# Mutating a nanobody against a Panagrolaimus C-type lectin domain-containing protein

Target, from Panagrolaimus sp. JU765: MFAGGSAFNFNSAQEICQKQNANVVSIHNEAENTIVGKLTTLEQGFKSHIVGVWIGLTYSNGAWNWTDGTTFNYQAWGDQDPDNVDRQKCVVFYPDGASDDDYDNYIMQWDTSTCTDNFLRVVCKKDSKSVPISEKP

Starting nanobody, numbered sequentially along the chain: QVQLQESGGGLVQAGGSLRLSCAASGIISEGYYTAWYRQTPGKQRERIAIILPFDYTRYVDSVKGRFTISRDDAKNTMYLQMNSLIPEDTAVYYCNLRQNIDGRIRSFWGRGTQVTVSS

This is the structural model for those sequences.
Amino acid sequence: MFAGGSAFNFNSAQEICQKQNANVVSIHNEAENTIVGKLTTLEQGFKSHIVGVWIGLTYSNGAWNWTDGTTFNYQAWGDQDPDNVDRQKCVVFYPDGASDDDYDNYIMQWDTSTCTDNFLRVVCKKDSKSVPISEKP
Amino acid sequence: QVQLQESGGGLVQAGGSLRLSCAASGIISEGYYTAWYRQTPGKQRERIAIILPFDYTRYVDSVKGRFTISRDDAKNTMYLQMNSLIPEDTAVYYCNLRQNIDGRIRSFWGRGTQVTVSS
């Protein structure tokens, strides 16, 4: 996690993860969304939206795609659809909500953003070679 | 689609206890999360307790140690145990449920129940 008042855009988020031999996180089910929330929660409300977390979802060629190449098979959007996809082609996750100490409804939700906006955090995900998680039904 | 109904509110003396219940009807996913809010006249509604999907409960400082949020998934019922009540806890209490429906997080609200704590 970056600190020190330097927010970064999506391209920088990708570079941060690449330096760790990882990709920006992809999310494929509710359990994974919950894990990302657990890793990134600050356990309190926020005063600023820039504490959002980049995730590896981008809009291109009329579709949403994970930048790690995995299948887009799960969504956790806020109440509004993904909106403004002509301009907002990247995605930010809000584990604790997107606004200050009021009753906002963005907790654990994805929101679209321009890829050139700046946020303080990113989650990186390595390929599953080190700790595979497998749950049989 | 989901309907919430609070119960258990009422008048209680300071130092007493109440248990609020929130019964949910409709289709509820396994990954839902729930919160309790309260509101006094002239102020914004505040979230006082929440259960997050990743096994955390959170409380605002003013209720921490006195209130406990819980849920019974088999009965689709959420609870707020309120102990050591003080007059400042007097408010309308609302339950809130959120769940992913077709890729969107949808929020549902109860109608509220009045809690009055006499000094």

All structures and mutation effects here come from computer prediction, not measurement.

## Trial 1: threonine in place of Tyr56, valine in place of Gly103

The binder's Tyr56, in CDR2, grazes target Lys38, Thr41 and Glu43, while Gly103, in CDR3, hydrogen-bonds backbone to backbone with target Trp77. Predicted affinity falls sharply, so the starting design remains the baseline. No reliable pose emerges to show why.

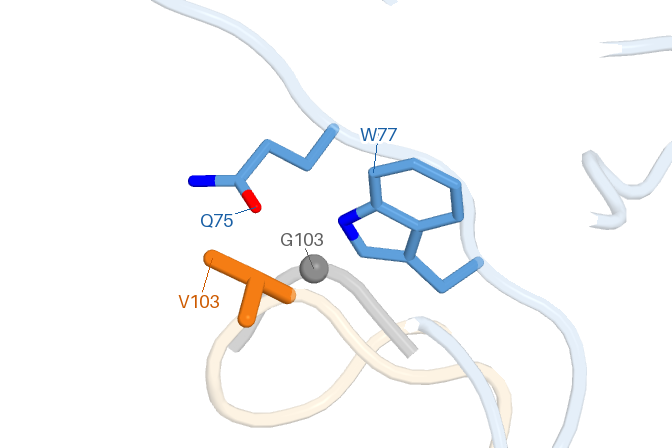
Valine in place of Gly103 near target Gln75 and Trp77, with old side chains gray, new ones orange and target residues blue. Only one of the repeated predictions is pictured each time, with dashes for its possible hydrogen bonds; the text follows the consensus of the predictions, so the two can differ.

## Trial 2: leucine in place of Phe54

This CDR2 phenylalanine lies against target Thr34, Gly37, Lys38, Thr41 and Met108. The variant is a poorer predicted binder, and we drop it. Leucine only brushes target Ala31 and Ile35, probably leaving the ring's broad patch underfilled.

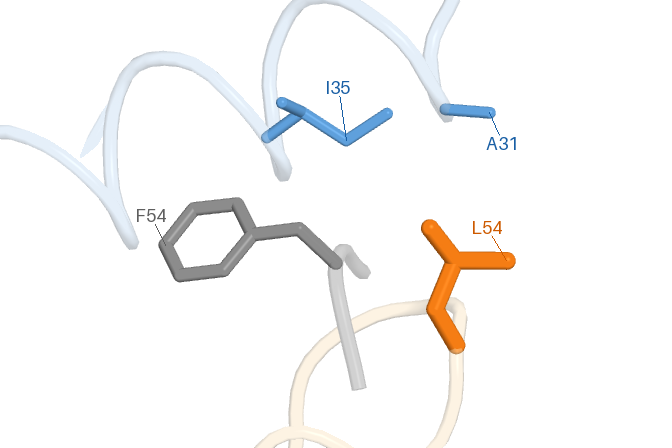
Leucine in place of Phe54 near target Ala31 and Ile35, with the old binder laid onto the new pose.

## Trial 3: phenylalanine in place of Leu52, tryptophan in place of Tyr56

Both CDR2 residues make only glancing contact, Leu52 with target Ile107, and Tyr56 with target Lys38, Thr41 and Glu43. Predicted affinity rises, and this becomes the baseline.

Phe52 now meets target Ile107 and Met108, and Trp56 covers target Gly37, Lys38, Thr41 and Met108. The binder's Phe54 leaves target Lys38 and reaches Glu30 and Ala31. Larger rings plausibly bury more surface, though we cannot credit either alone.

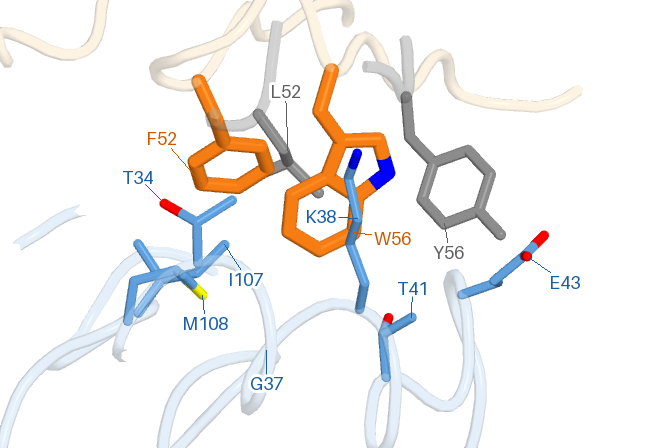
Phenylalanine and tryptophan in place of Leu52 and Tyr56, with target Gly37, Lys38, Thr41, Ile107 and Met108.

## Trial 4: phenylalanine in place of Tyr33, isoleucine in place of Pro53

Tyr33, in CDR1, rests on target Met108, and Pro53, in CDR2, on target Glu30. The pair is expected to enhance affinity, and we carry both forward.

Phe33 touches target Ile107 and Met108, Ile53 settles against target Ala31 and Thr34, and framework Arg47 gains a salt bridge to target Asp104. Phe52 loses target Ile107, but closer nonpolar packing overall may explain the joint gain.

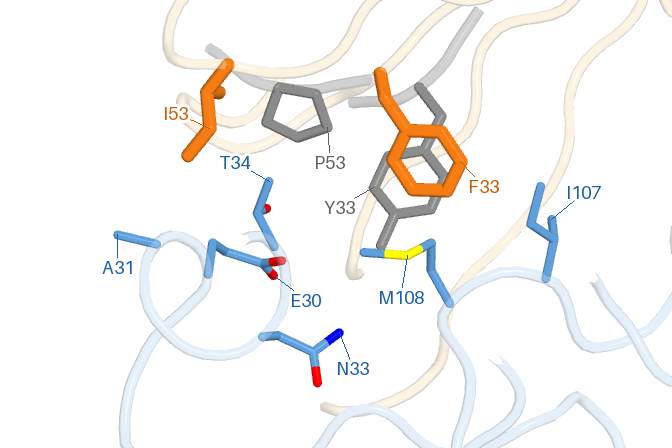
Phenylalanine and isoleucine in place of Tyr33 and Pro53, with target Ala31, Thr34, Ile107 and Met108.

## Trial 5: lysine in place of Arg98, aspartate in place of Asn100

In CDR3, Arg98 hydrogen-bonds to target Tyr103's backbone and leans on Ile107. Asn100 bonds to target Glu30 and the Gln75 backbone. The variant is far inferior by the score and is discarded. Without a trustworthy pose, we can only suspect that aspartate repels target Glu30.

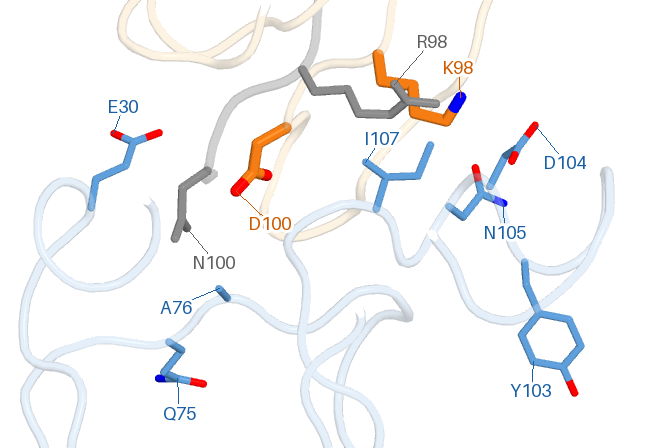
Lysine and aspartate in place of Arg98 and Asn100, with target Glu30, Gln75, Tyr103 and Ile107.

## Trial 6: lysine in place of Arg98, aspartate in place of Arg106

Arg98 holds target Tyr103 and Ile107, and Arg106 forms a salt bridge with target Asp79. These mutations are predicted to be very harmful, so the baseline stands. Lys98 pairs with target Asp104, but Asp106 finds no lasting partner. Reversing a charge beside an acidic loop is one likely cost.

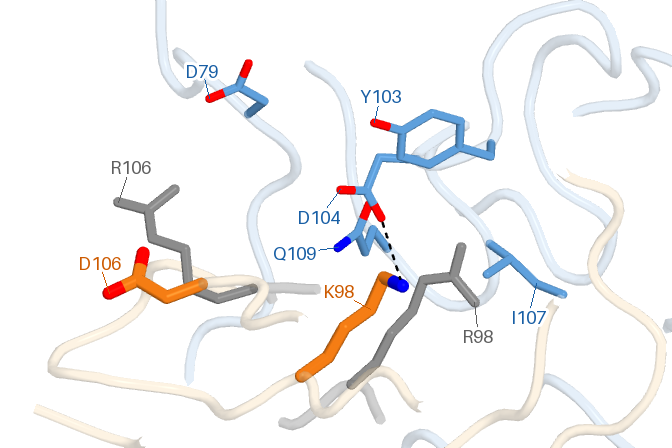
Lysine and aspartate in place of Arg98 and Arg106, with target Asp79, Tyr103 and Asp104.

## Trial 7: tryptophan in place of Phe54

By now, Phe54 sits against just target Ala31. Predicted affinity falls steeply, and phenylalanine stays. Trp54 spreads over target Thr34, Gly37, Lys38, Thr41 and Met108, the surface Trp56 occupies in the baseline, so the rings may compete. Framework Tyr37 also loses its hydrogen bond to target Asp104.

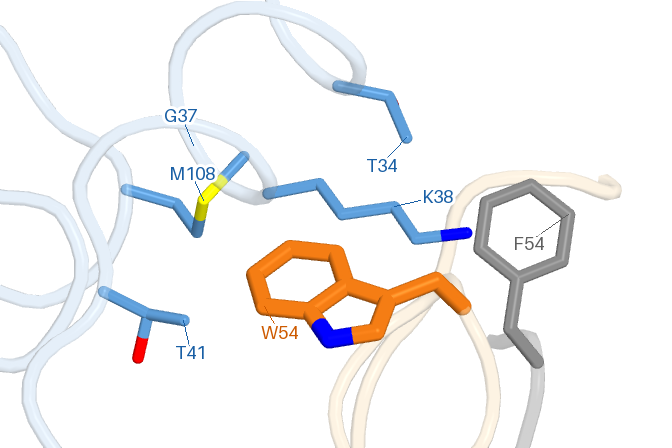
Tryptophan in place of Phe54 near target Thr34, Gly37, Lys38, Thr41 and Met108, with the old binder laid onto the new pose.

## Trial 8: isoleucine in place of Gly103, threonine in place of Ile105

Both positions pair with target Trp77's backbone, and Ile105 also contacts target Ala76 and Gln109. We get a much poorer predicted binder and keep neither mutation. The pose is too uncertain to interpret, though branching near the backbone at 103 or added polarity at 105 could disturb the pairing.

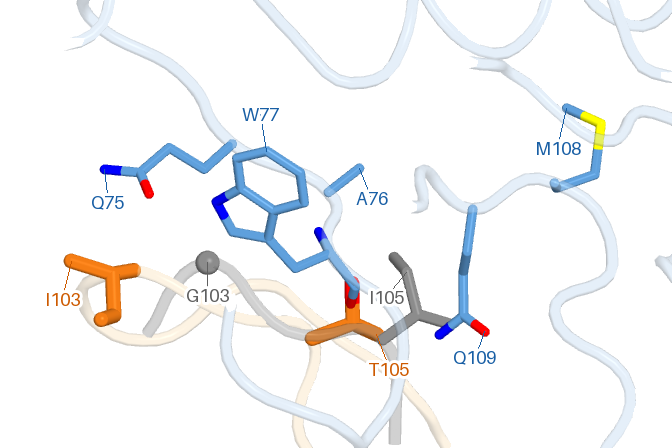
Isoleucine and threonine in place of Gly103 and Ile105, with target Ala76, Trp77 and Gln109.

## Trial 9: serine in place of Asn100, asparagine in place of Arg106

Asn100 links target Glu30 and Gln75, while Arg106 pairs with target Asp79. The mutations are expected to reduce affinity greatly and are set aside. The shorter Ser100 scarcely reaches target Gln75, and neutral Asn106 holds nothing steadily. Losing polar anchors, including Arg47's bridge to target Asp104, probably accounts for it.

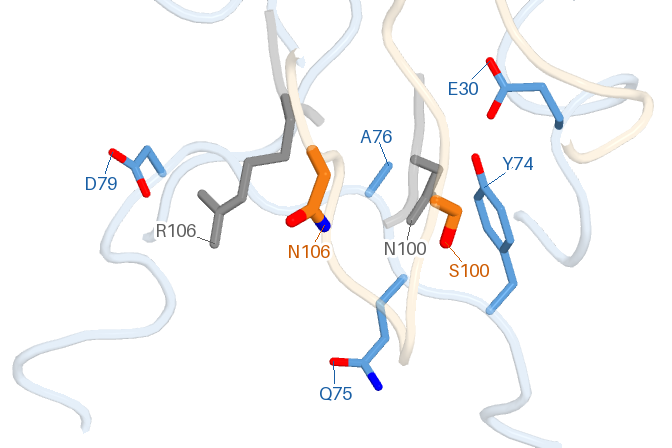
Serine and asparagine in place of Asn100 and Arg106, with target Glu30, Gln75 and Asp79.

## Trial 10: valine in place of Ile53

Ile53 nestles against target Ala31 and Thr34. Valine is inferior by the score, so isoleucine remains. One carbon shorter, it keeps only target Thr34, suggesting that reach matters here.

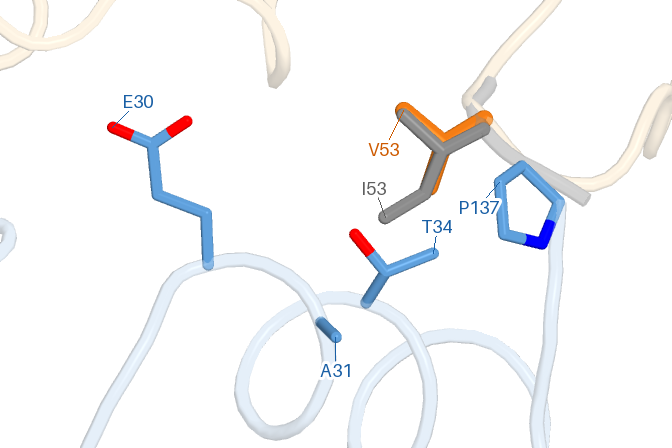
Valine in place of Ile53, with target Glu30, Ala31 and Thr34.

## Trial 11: tryptophan in place of Ile105

Ile105 touches target Ala76 and Gln109 and pairs with Trp77's backbone. Predicted affinity falls a long way, leaving the baseline unchanged. Tryptophan keeps those contacts and adds target Glu30, but the binder's Tyr37 and Arg104 lose hydrogen bonds to target Asp104 and Gly78, respectively. Its bulk may nudge the binder out of position.

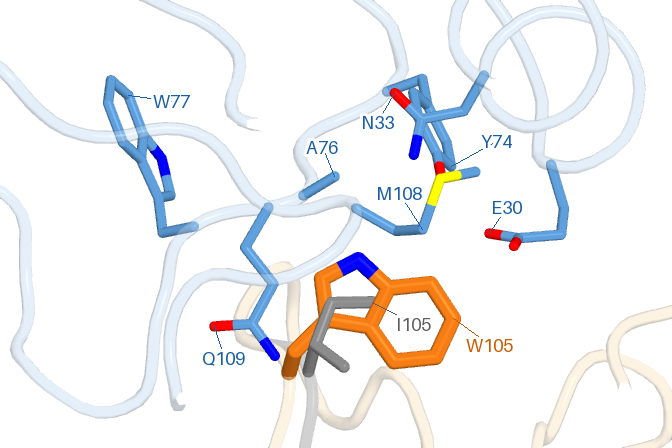
Tryptophan in place of Ile105, with target Glu30, Ala76, Trp77 and Gln109.

## Trial 12: valine in place of Ile50, threonine in place of Ile53

In CDR2, Ile50 skims target Ile107, and Ile53 contacts target Ala31 and Thr34. The pair is predicted to be very harmful and goes no further. Val50 meets target Phe46, Thr53 retains only target Thr34, and framework Tyr37 and Arg47 both release target Asp104. Smaller side chains may let the binder shift.

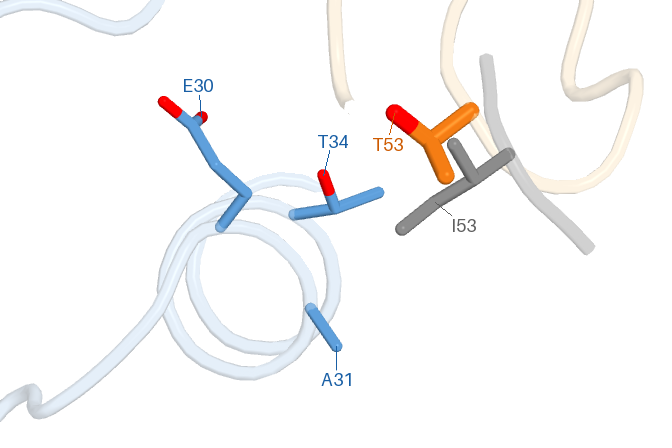
Threonine in place of Ile53, with target Glu30, Ala31 and Thr34.

## Trial 13: leucine in place of Phe54

Phe54 still rests on target Ala31 alone. The variant is a better predicted binder and becomes the baseline.

Leu54 fits against target Ala31, Thr34 and Ile35, and Ile53 gains target Glu30. Why the reversal from trial 2? Probably Trp56 now covers the patch Phe54 once filled, freeing position 54 for a neighboring spot that suits a smaller side chain.

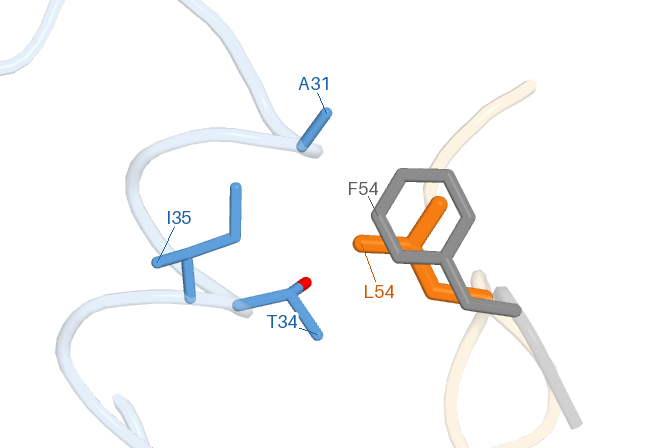
Leucine in place of Phe54, with target Ala31, Thr34 and Ile35.

## Trial 14: tyrosine in place of Gly103, valine in place of Ile105

Both residues bond to target Trp77's backbone, with Ile105 also against target Ala76 and Gln109. Predicted affinity falls, and we retain neither. Those contacts survive, the new tyrosine reaches target Gln75, and Arg47 is no longer close to the like-charged target Lys47. The contacts do not explain this loss.

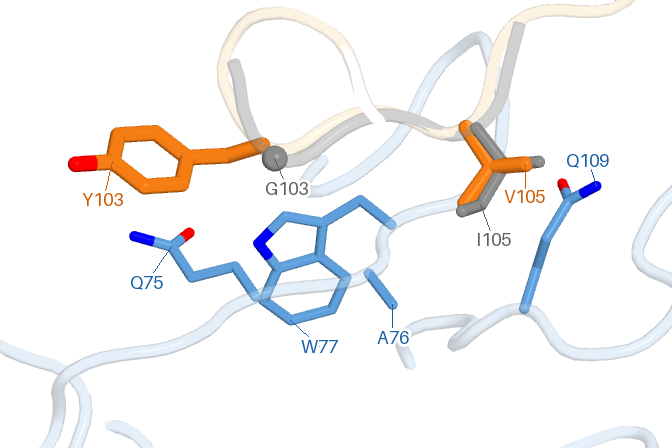
Tyrosine and valine in place of Gly103 and Ile105, with target Gln75, Ala76, Trp77 and Gln109.

## Trial 15: methionine in place of Ile53, leucine in place of Gly103

Ile53 contacts target Glu30, Ala31 and Thr34, and Gly103 pairs with target Trp77. This variant is far inferior by the score, so the baseline holds. Both positions keep their partners and Leu103 adds target Gln75, while Leu54 slips off target Ala31. Such modest changes leave the large drop unexplained.

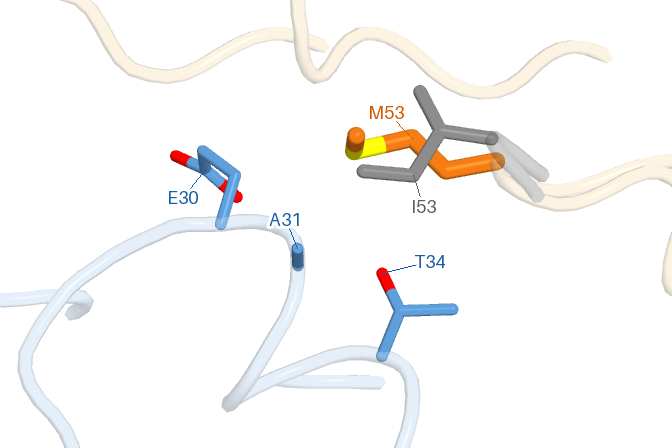
Methionine in place of Ile53, with target Glu30, Ala31 and Thr34.

## Trial 16: tyrosine in place of Arg104

This CDR3 arginine hydrogen-bonds to the backbones of target Gly78, Asp79 and Asp81. The mutation is predicted to be harmless but no real help, and arginine stays. Tyrosine keeps the bond to target Asp81 and lies against that residue and Trp77, so packing may offset the lost bonds.

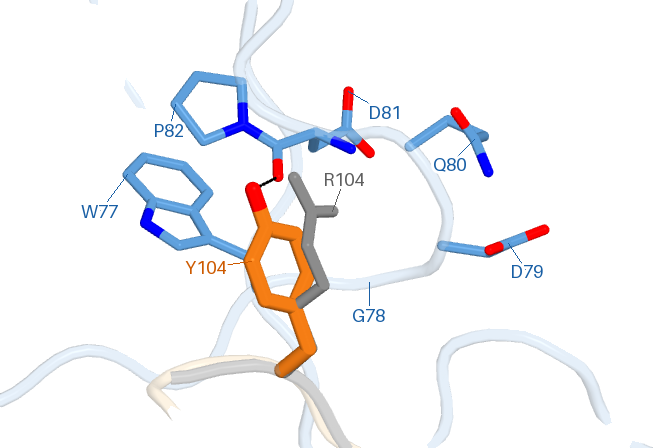
Tyrosine in place of Arg104, with target Trp77, Gly78, Asp79 and Asp81.

## Trial 17: valine in place of Arg98, glutamate in place of Gly103

Arg98 engages target Tyr103 and Ile107, and Gly103 bonds to target Trp77. The pair is expected to reduce affinity severely and is dropped. No dependable pose results, though removing a positive charge and adding a negative one may suit this acidic surface badly.

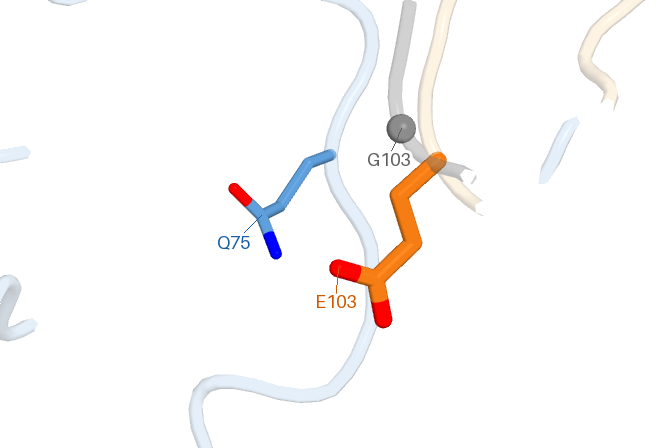
Glutamate in place of Gly103 near target Gln75, with the variant laid onto the earlier design's pose.

## Trial 18: tyrosine in place of Arg58, phenylalanine in place of Ile105

Arg58, in CDR2, hydrogen-bonds to target Thr41 and forms a salt bridge with Asp96. Ile105 contacts target Ala76, Trp77 and Gln109. The variant is a poorer predicted binder and is not kept. Phe105 preserves its partners, but Tyr58 merely rests on target Glu43, and Leu54 loses target Ala31 and Thr34. Either the missing bridge or the added bulk could contribute.

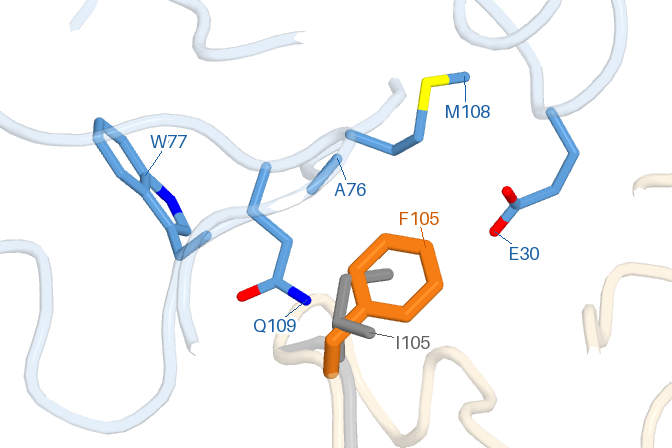
Phenylalanine in place of Ile105, with target Ala76, Trp77 and Gln109.

## What this target wants

The best design comes from trial 13, carries Phe33, Phe52, Ile53, Leu54 and Trp56, and is a far better predicted binder than the start.

Final nanobody: QVQLQESGGGLVQAGGSLRLSCAASGIISEGYFTAWYRQTPGKQRERIAIIFILDWTRYVDSVKGRFTISRDDAKNTMYLQMNSLIPEDTAVYYCNLRQNIDGRIRSFWGRGTQVTVSS

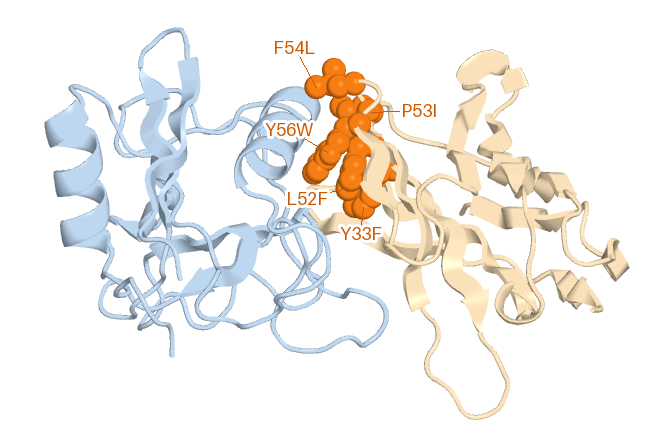
The final complex, target pale blue and binder pale orange, with side chains that differ from the start as orange spheres.

The predictions favor fitted hydrophobic packing from CDR1 and CDR2: phenylalanines at 33 and 52 around target Met108, tryptophan at 56 across the Thr34 to Thr41 surface, and isoleucine at 53 beside target Ala31. Leucine suits 54, but only with those neighbors present.

They also favor keeping Gly103 and Ile105 paired with target Trp77, and the polar anchors Arg58, Arg98, Asn100 and Arg106, although only Ile105 among these is ever mutated alone. Framework Tyr37 and Arg47 hold target Asp104, and position 104 in the binder accepts arginine or tyrosine.

They argue against tryptophan at 54 or 105, a shorter side chain at 53 and, more tentatively, new acidic residues in CDR3.